# Refining a nanobody against a thioredoxin family protein

The target is a thioredoxin family protein from Myxococcota, possibly a single domain of it. Structures and outcomes alike are computed here, and none comes from an experiment.

Target sequence: MADVELLYFPDCPNVPAAREQLARAFAAVGLAPHWTEVDMSAESVPEHARGYGSPTILIDRCEVTGVAPLGGSSCRVYAGSDLRGAPPLDVIVARLRIASDSGSAEGT

Starting nanobody: QVQLVESGGGLVQAGGSLRLSCAASGSISGYILLGWYRQAPGKQRELVAAIFSSGKIDYADSVKGRFTLSRDNAKNTVYLQMNSLKPEDTAVYYCNVFDGTNYWGQGTQVTVSS

A model of the two together, with the target as the first chain:
């Protein structure tokens, strides 16, 4: 299974859209949904997850739309997405397929 | 936590139909994903059909046009109508609910004979 993380701030109204979009992406690749949620307001945020807005999806520690962390703490809106508070479905699906094909470690 | 009980599986000839039911022990409204997965011998578990909290429904390409997912919230039940069945549809079918944790039923066997 690819290493999938949903980064969020608890007060961000876009988090439910991101959860649905991510679940839709897993379904589109035929997999049961499986991801880690990272509360970016916590003291114990991993270094690789710092500096992103909410919500952010990382797959194998790479942000799915190709943006770098800019140090902000804002709520994100995604251009071209049918759920504007979440990355476009096709972008997430493409990254999941690549990760699943390359990183078959979860396949055991 | 929710308990899921599947029913409606069995042996059917190719071209036939079956209707699977999944009864949940609690409300099925408000979950992120409700649906059906299947696992054939020697294969990974794969999506068949899912309905999301928005009401969107996605189907695996291999079942589009043949299978229909529906729900009855008053009965806390999810249905999978399977028409034009093929031997390739032979599998154990599992009901799934996802709310951040996956809940699975015990599975129901569907066997399609040629």

Residues are numbered sequentially along each chain, not by an antibody scheme. The nanobody sits against a target helix carrying R19, E20, A23, R24 and A27, and the loop stretch from G30 to W35 beyond it.

On the helix, the binder's I32 (CDR1) rests against R19. In CDR2, F52 lies across E20, A23, R24 and A27, S53 and S54 hydrogen-bond to E20, and K56 lies beside R24.

On the target loop, the binder's L33 (CDR1) touches P33. In CDR3, F98 covers P33 and W35, and N102 hydrogen-bonds to the P33 backbone. The framework joins in: Y37 hydrogen-bonds to the L31 backbone, Y37 and W104 touch A32, and L47 meets A27 and forms a backbone hydrogen bond with G30.

## Round 1: F98I

Replacing the binder's F98 with isoleucine is predicted to be strongly deleterious. The phenylalanine lies against target P33 and W35, while the variant cannot be placed reliably on the target. Proline and tryptophan both pair well with aromatic rings, so a branched aliphatic group is probably a poor substitute.

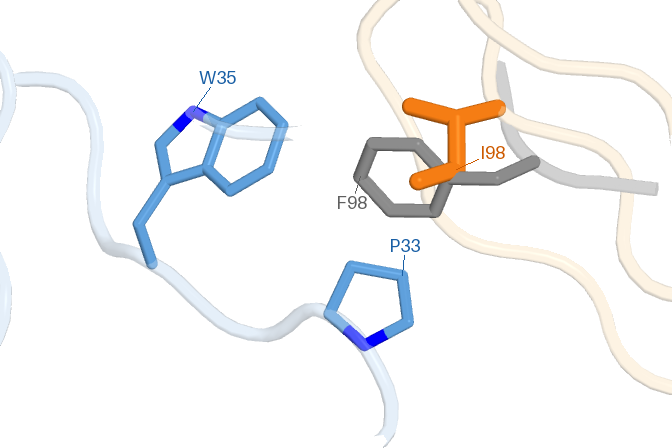
F98I beside target P33 and W35, with the old side chain gray, the new one orange and target residues blue. Dashes in these pictures mark polar contacts in a single prediction; the description keeps to bonds found in a majority of the models.

## Round 2: S53D and F98H

Together, S53D and F98H are predicted to weaken binding greatly. The binding mode becomes uncertain, leaving no new contacts to read. Aspartate puts a negative charge where serine hydrogen-bonded to the acidic target E20, and histidine offers P33 and W35 a smaller, more polar ring. Either could be responsible.

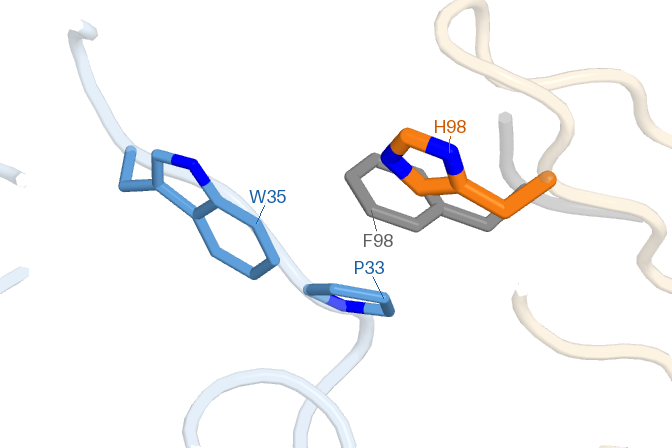
F98H near target P33 and W35, with the variant laid onto the earlier design's pose.

## Round 3: L33F

With L33F in CDR1, computed binding goes down sharply. The new ring keeps leucine's contact with target P33 and also reaches A23. However, the binder's L47 loses its contact and backbone hydrogen bond with G30, and F52 leaves A27. The extra bulk seems to push neighbouring parts of the interface apart.

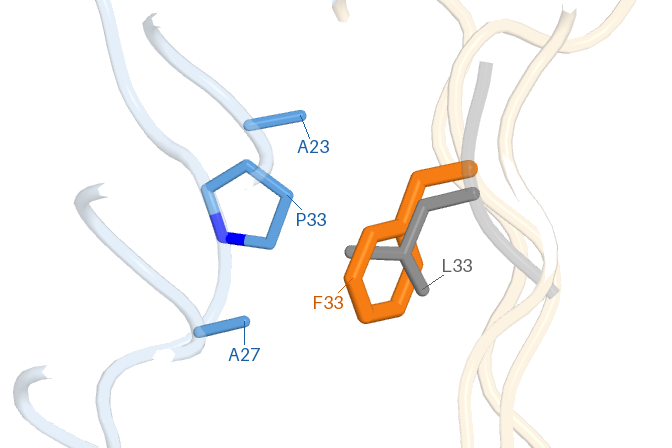
L33F with target A23, A27 and P33.

## Round 4: F52S and F98E

The pair F52S and F98E is predicted to be very harmful, and no dependable complex emerges. Serine is too small to span the target helix as F52 does, and glutamate brings a charge to the largely nonpolar P33 and W35. Both rings go at once, so their shares of the loss cannot be separated.

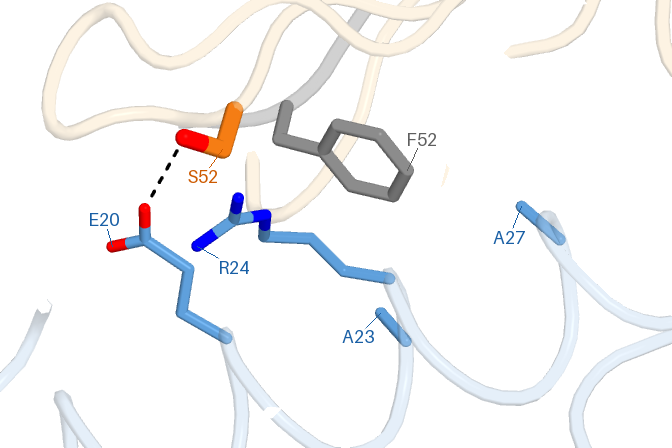
F52S with target E20, A23, R24 and A27.

## Round 5: F98P

F98P is predicted to diminish binding severely, leaving the nanobody's position unresolved. Proline lacks the reach and aromatic face that phenylalanine presents to target P33 and W35, and it may also distort the CDR3 backbone.

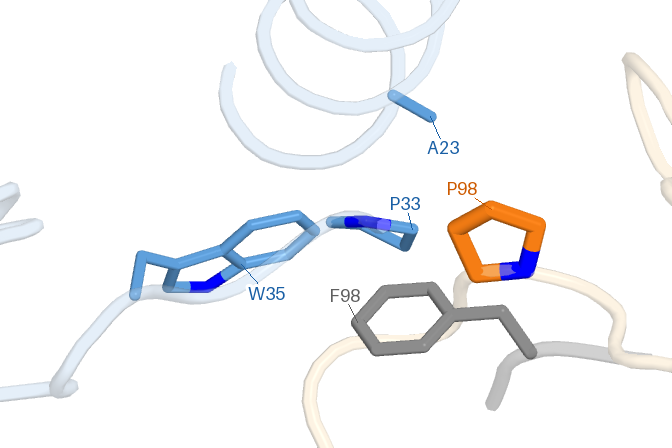
F98P with target A23, P33 and W35.

## Round 6: K56R and D58E

The CDR2 replacements K56R and D58E are predicted to be beneficial, and both carry forward in the best design so far. Like the lysine, R56 lies against target R24 despite their shared positive charge. D58 only grazed R24, and E58 has no lasting contact with the target.

These contacts do not explain the gain, and neither replacement can take the credit alone. One possibility is that arginine's flat, delocalized group suits an arginine neighbour better than lysine's compact charge does.

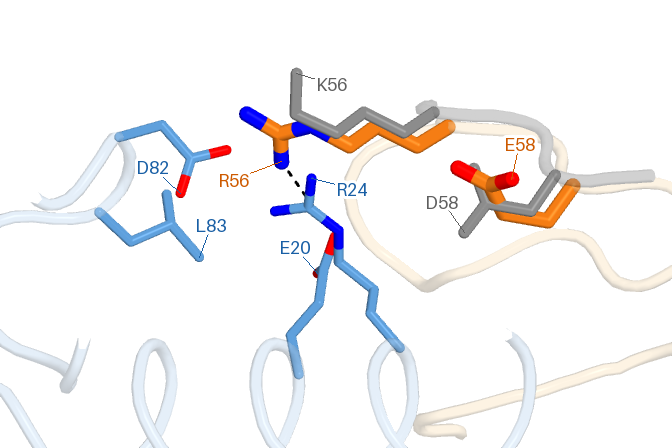
K56R and D58E with target E20, R24, D82 and L83.

## Round 7: F98V

Computed binding falls steeply with F98V, and the variant has no trustworthy placement. Valine is hydrophobic but short, and probably leaves much of target P33 and W35 uncovered. As with isoleucine, nonpolar character alone appears insufficient.

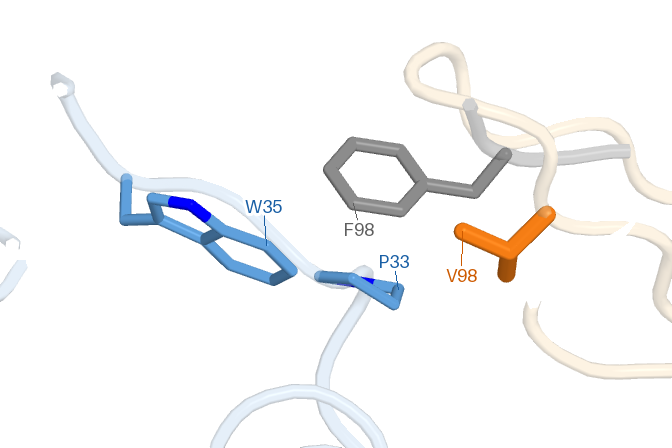
F98V with target P33 and W35.

## Round 8: F52Y

F52Y is predicted to weaken binding. Tyrosine still touches target E20 and R24, but loses A23 and A27. The binder's E58 gains a salt bridge to R24, while Y37 parts from L31 and L47 loses its hydrogen bond to G30. The added hydroxyl may keep the ring from settling over the small, nonpolar alanines, shifting the whole nanobody.

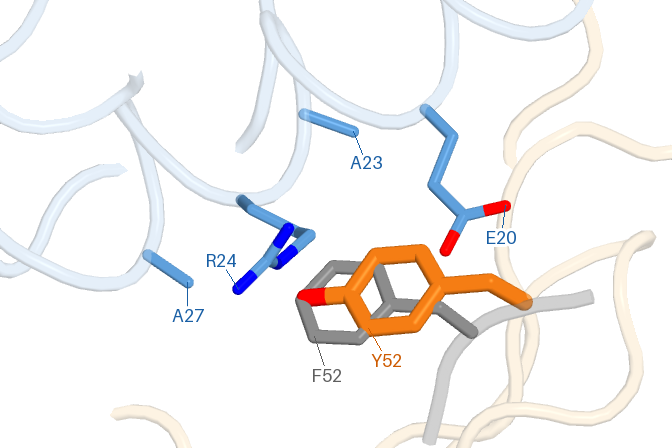
F52Y with target E20, A23, R24 and A27.

## Round 9: I32Q

In CDR1, I32Q is predicted to be neutral, so I32 stays. Glutamine rests against target R19 as isoleucine does, which suggests that this contact does not need a strictly hydrophobic side chain.

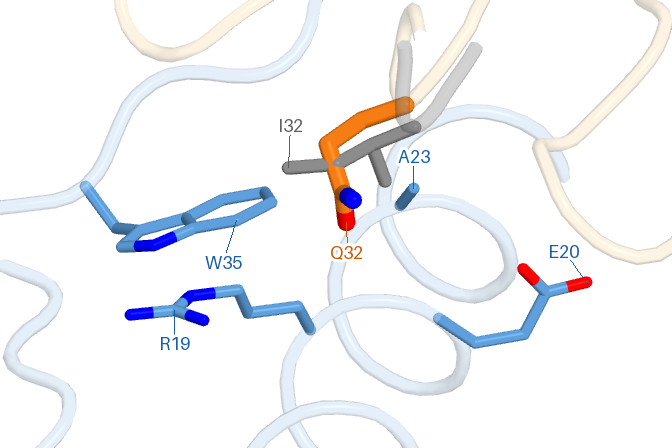
I32Q with target R19, E20, A23 and W35.

## Round 10: L33Y and E58D

Combining L33Y with the reversion E58D is predicted to be highly deleterious. Y33 reaches target A23 as well as P33, and D58 again brushes R24. The binder loses hydrogen bonds from L47 to G30, from S53 to E20 and from the S54 backbone to E20. The resemblance to L33F suggests crowding by the ring, though E58D may contribute.

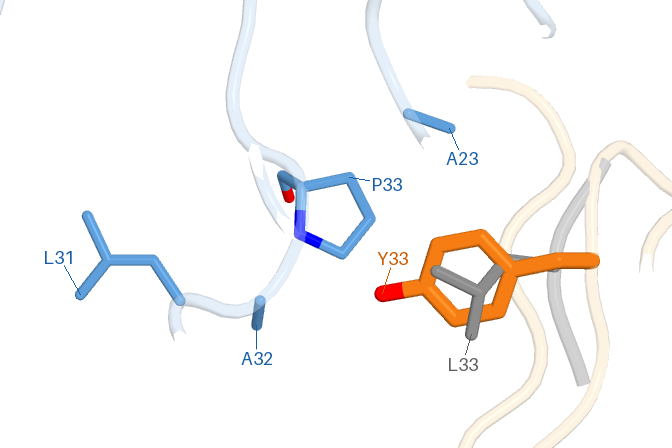
L33Y with target A23, L31, A32 and P33.

## Round 11: L33D and S54T

With L33D and S54T, computed binding goes far down. Aspartate only skims target A23 and P33, where leucine sat firmly against the proline. T54 keeps serine's hydrogen bonds to E20 and adds some packing there. Elsewhere, the binder's E58 meets A27, and Y37 loses its hydrogen bond to L31. A charge on a nonpolar patch is the likelier problem, but the pair does not prove it.

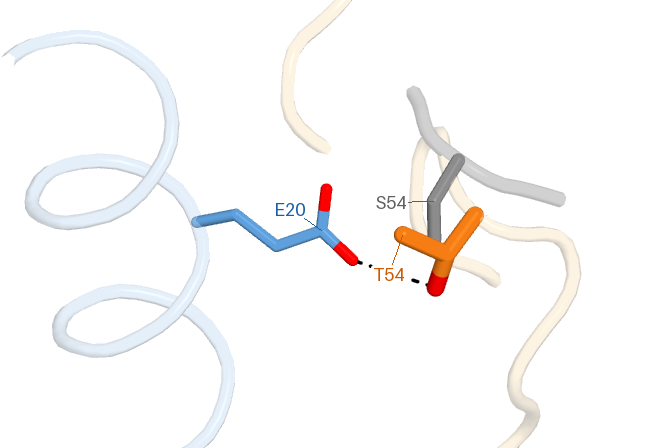
S54T with target E20.

## Round 12: F98I

F98I, now made alongside R56 and E58, is again predicted to be very harmful. The complex is once more poorly defined, so the CDR2 changes do not seem to compensate for losing the ring over target P33 and W35.

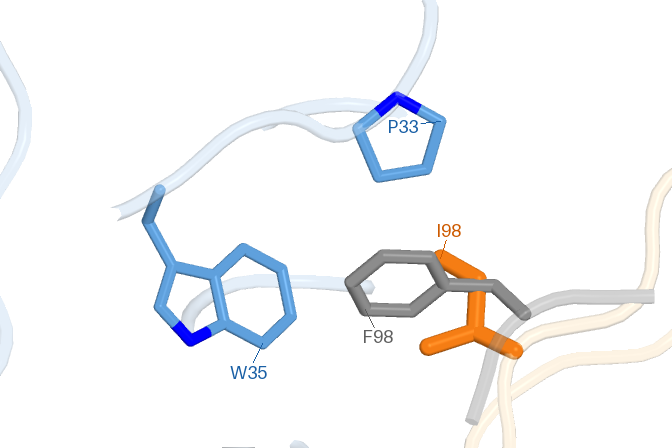
F98I with target P33 and W35.

## Round 13: I32F and R56K

I32F with the reversion R56K is predicted to diminish binding substantially. F32 still touches target R19, and K56 still touches R24, so the contacts offer little explanation. The ring may be too bulky, the arginine may be missed, or both.

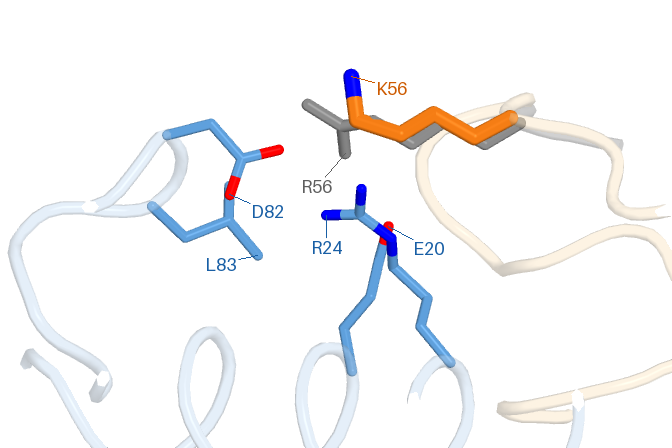
R56K with target E20, R24, D82 and L83.

## Round 14: F98R

F98R is predicted to weaken binding markedly, and yields no credible arrangement of the two proteins. Arginine can stack against tryptophan, but its charge and flexibility probably make it a poor cover for target P33 and W35.

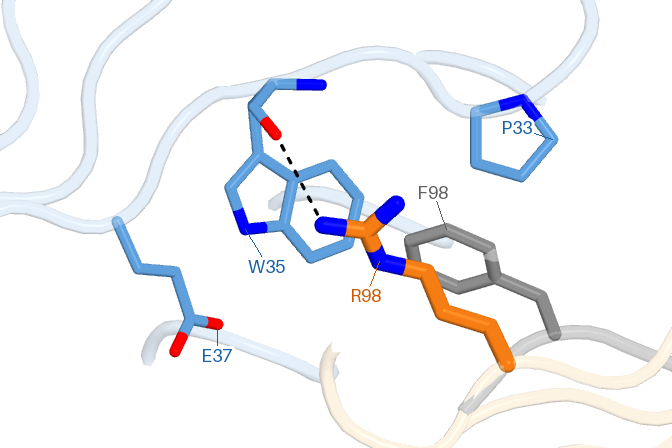
F98R with target P33, W35 and E37.

## Round 15: N96S

N96S, at the base of CDR3, is predicted to strengthen binding and joins R56 and E58 in the best design so far. Asparagine makes only marginal contact with target P33, and serine makes none that persists. The binder's Y37 also gives up its contact and hydrogen bond with L31. No new contact accounts for the gain, though a smaller side chain may let its neighbours settle more comfortably.

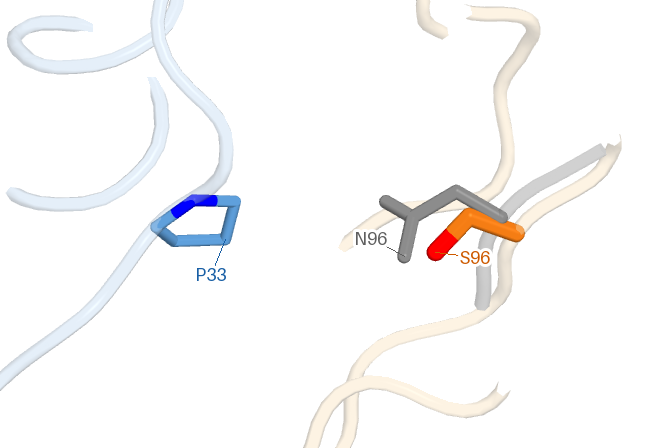
N96S with target P33.

## Round 16: S54A

Computed binding goes down with S54A. Serine hydrogen-bonds to target E20 through both side chain and backbone, whereas alanine keeps only a faint contact. The hydroxyl probably helps hold this CDR2 turn against the carboxylate.

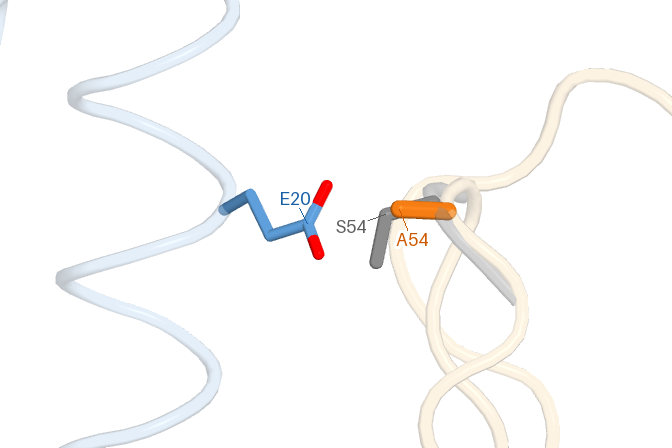
S54A with target E20.

## Round 17: F52R and F98V

F52R and F98V together are predicted to be severely deleterious, with no reliable docking. Arginine at binder position 52 would bring a like charge toward target R24 and cover A23 and A27 poorly. However, F98V alone already caused a large predicted loss, so this round says little about F52R.

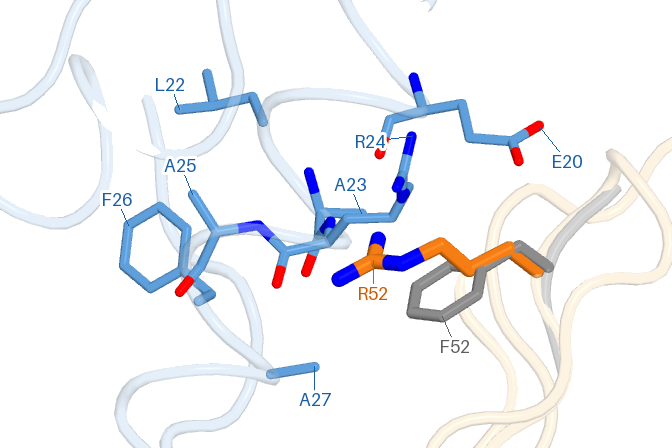
F52R near target E20, A23, R24 and A27, with the variant laid onto the earlier design's pose.

## Round 18: I32V

I32V is predicted to be harmless but brings no clear gain, so I32 remains. The shorter valine still touches target R19, consistent with a position that allows some variety.

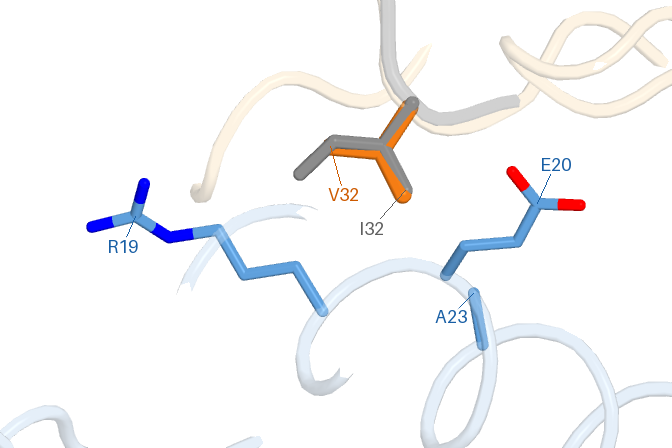
I32V with target R19, E20 and A23.

## The final design and what the target wants

The best design overall carries K56R, D58E and N96S, and is predicted to bind far better than the start. In its confidently modelled interface, R56 also forms a salt bridge with target D82.

Final nanobody: QVQLVESGGGLVQAGGSLRLSCAASGSISGYILLGWYRQAPGKQRELVAAIFSSGRIEYADSVKGRFTLSRDNAKNTVYLQMNSLKPEDTAVYYCSVFDGTNYWGQGTQVTVSS

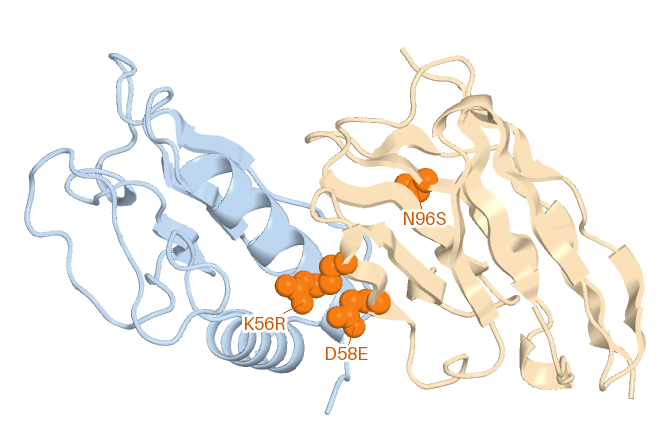
The final complex, with the target pale blue, the binder pale orange and the side chains that differ from the start as orange spheres.

The predictions favor keeping phenylalanine at binder position 98, over target P33 and W35, since every variant without it loses a reliable binding mode. They also favor phenylalanine at 52, across the helix, where even tyrosine does worse. Leucine suits position 33, while variants with a ring or an acid there fare badly.

Around these nonpolar contacts, the predictions favor serines at binder positions 53 and 54 to hydrogen-bond with target E20, with direct evidence for 54. They favor arginine at 56, near target R24 and D82, paired with glutamate at 58, and the small serine at 96. Position 32 accepts isoleucine, valine or glutamine.

The changes to avoid are those that uncover the nonpolar patches, put charge on them or crowd them. Extra contacts bring no predicted benefit in the variants that also break the backbone hydrogen bond between the binder's L47 and target G30.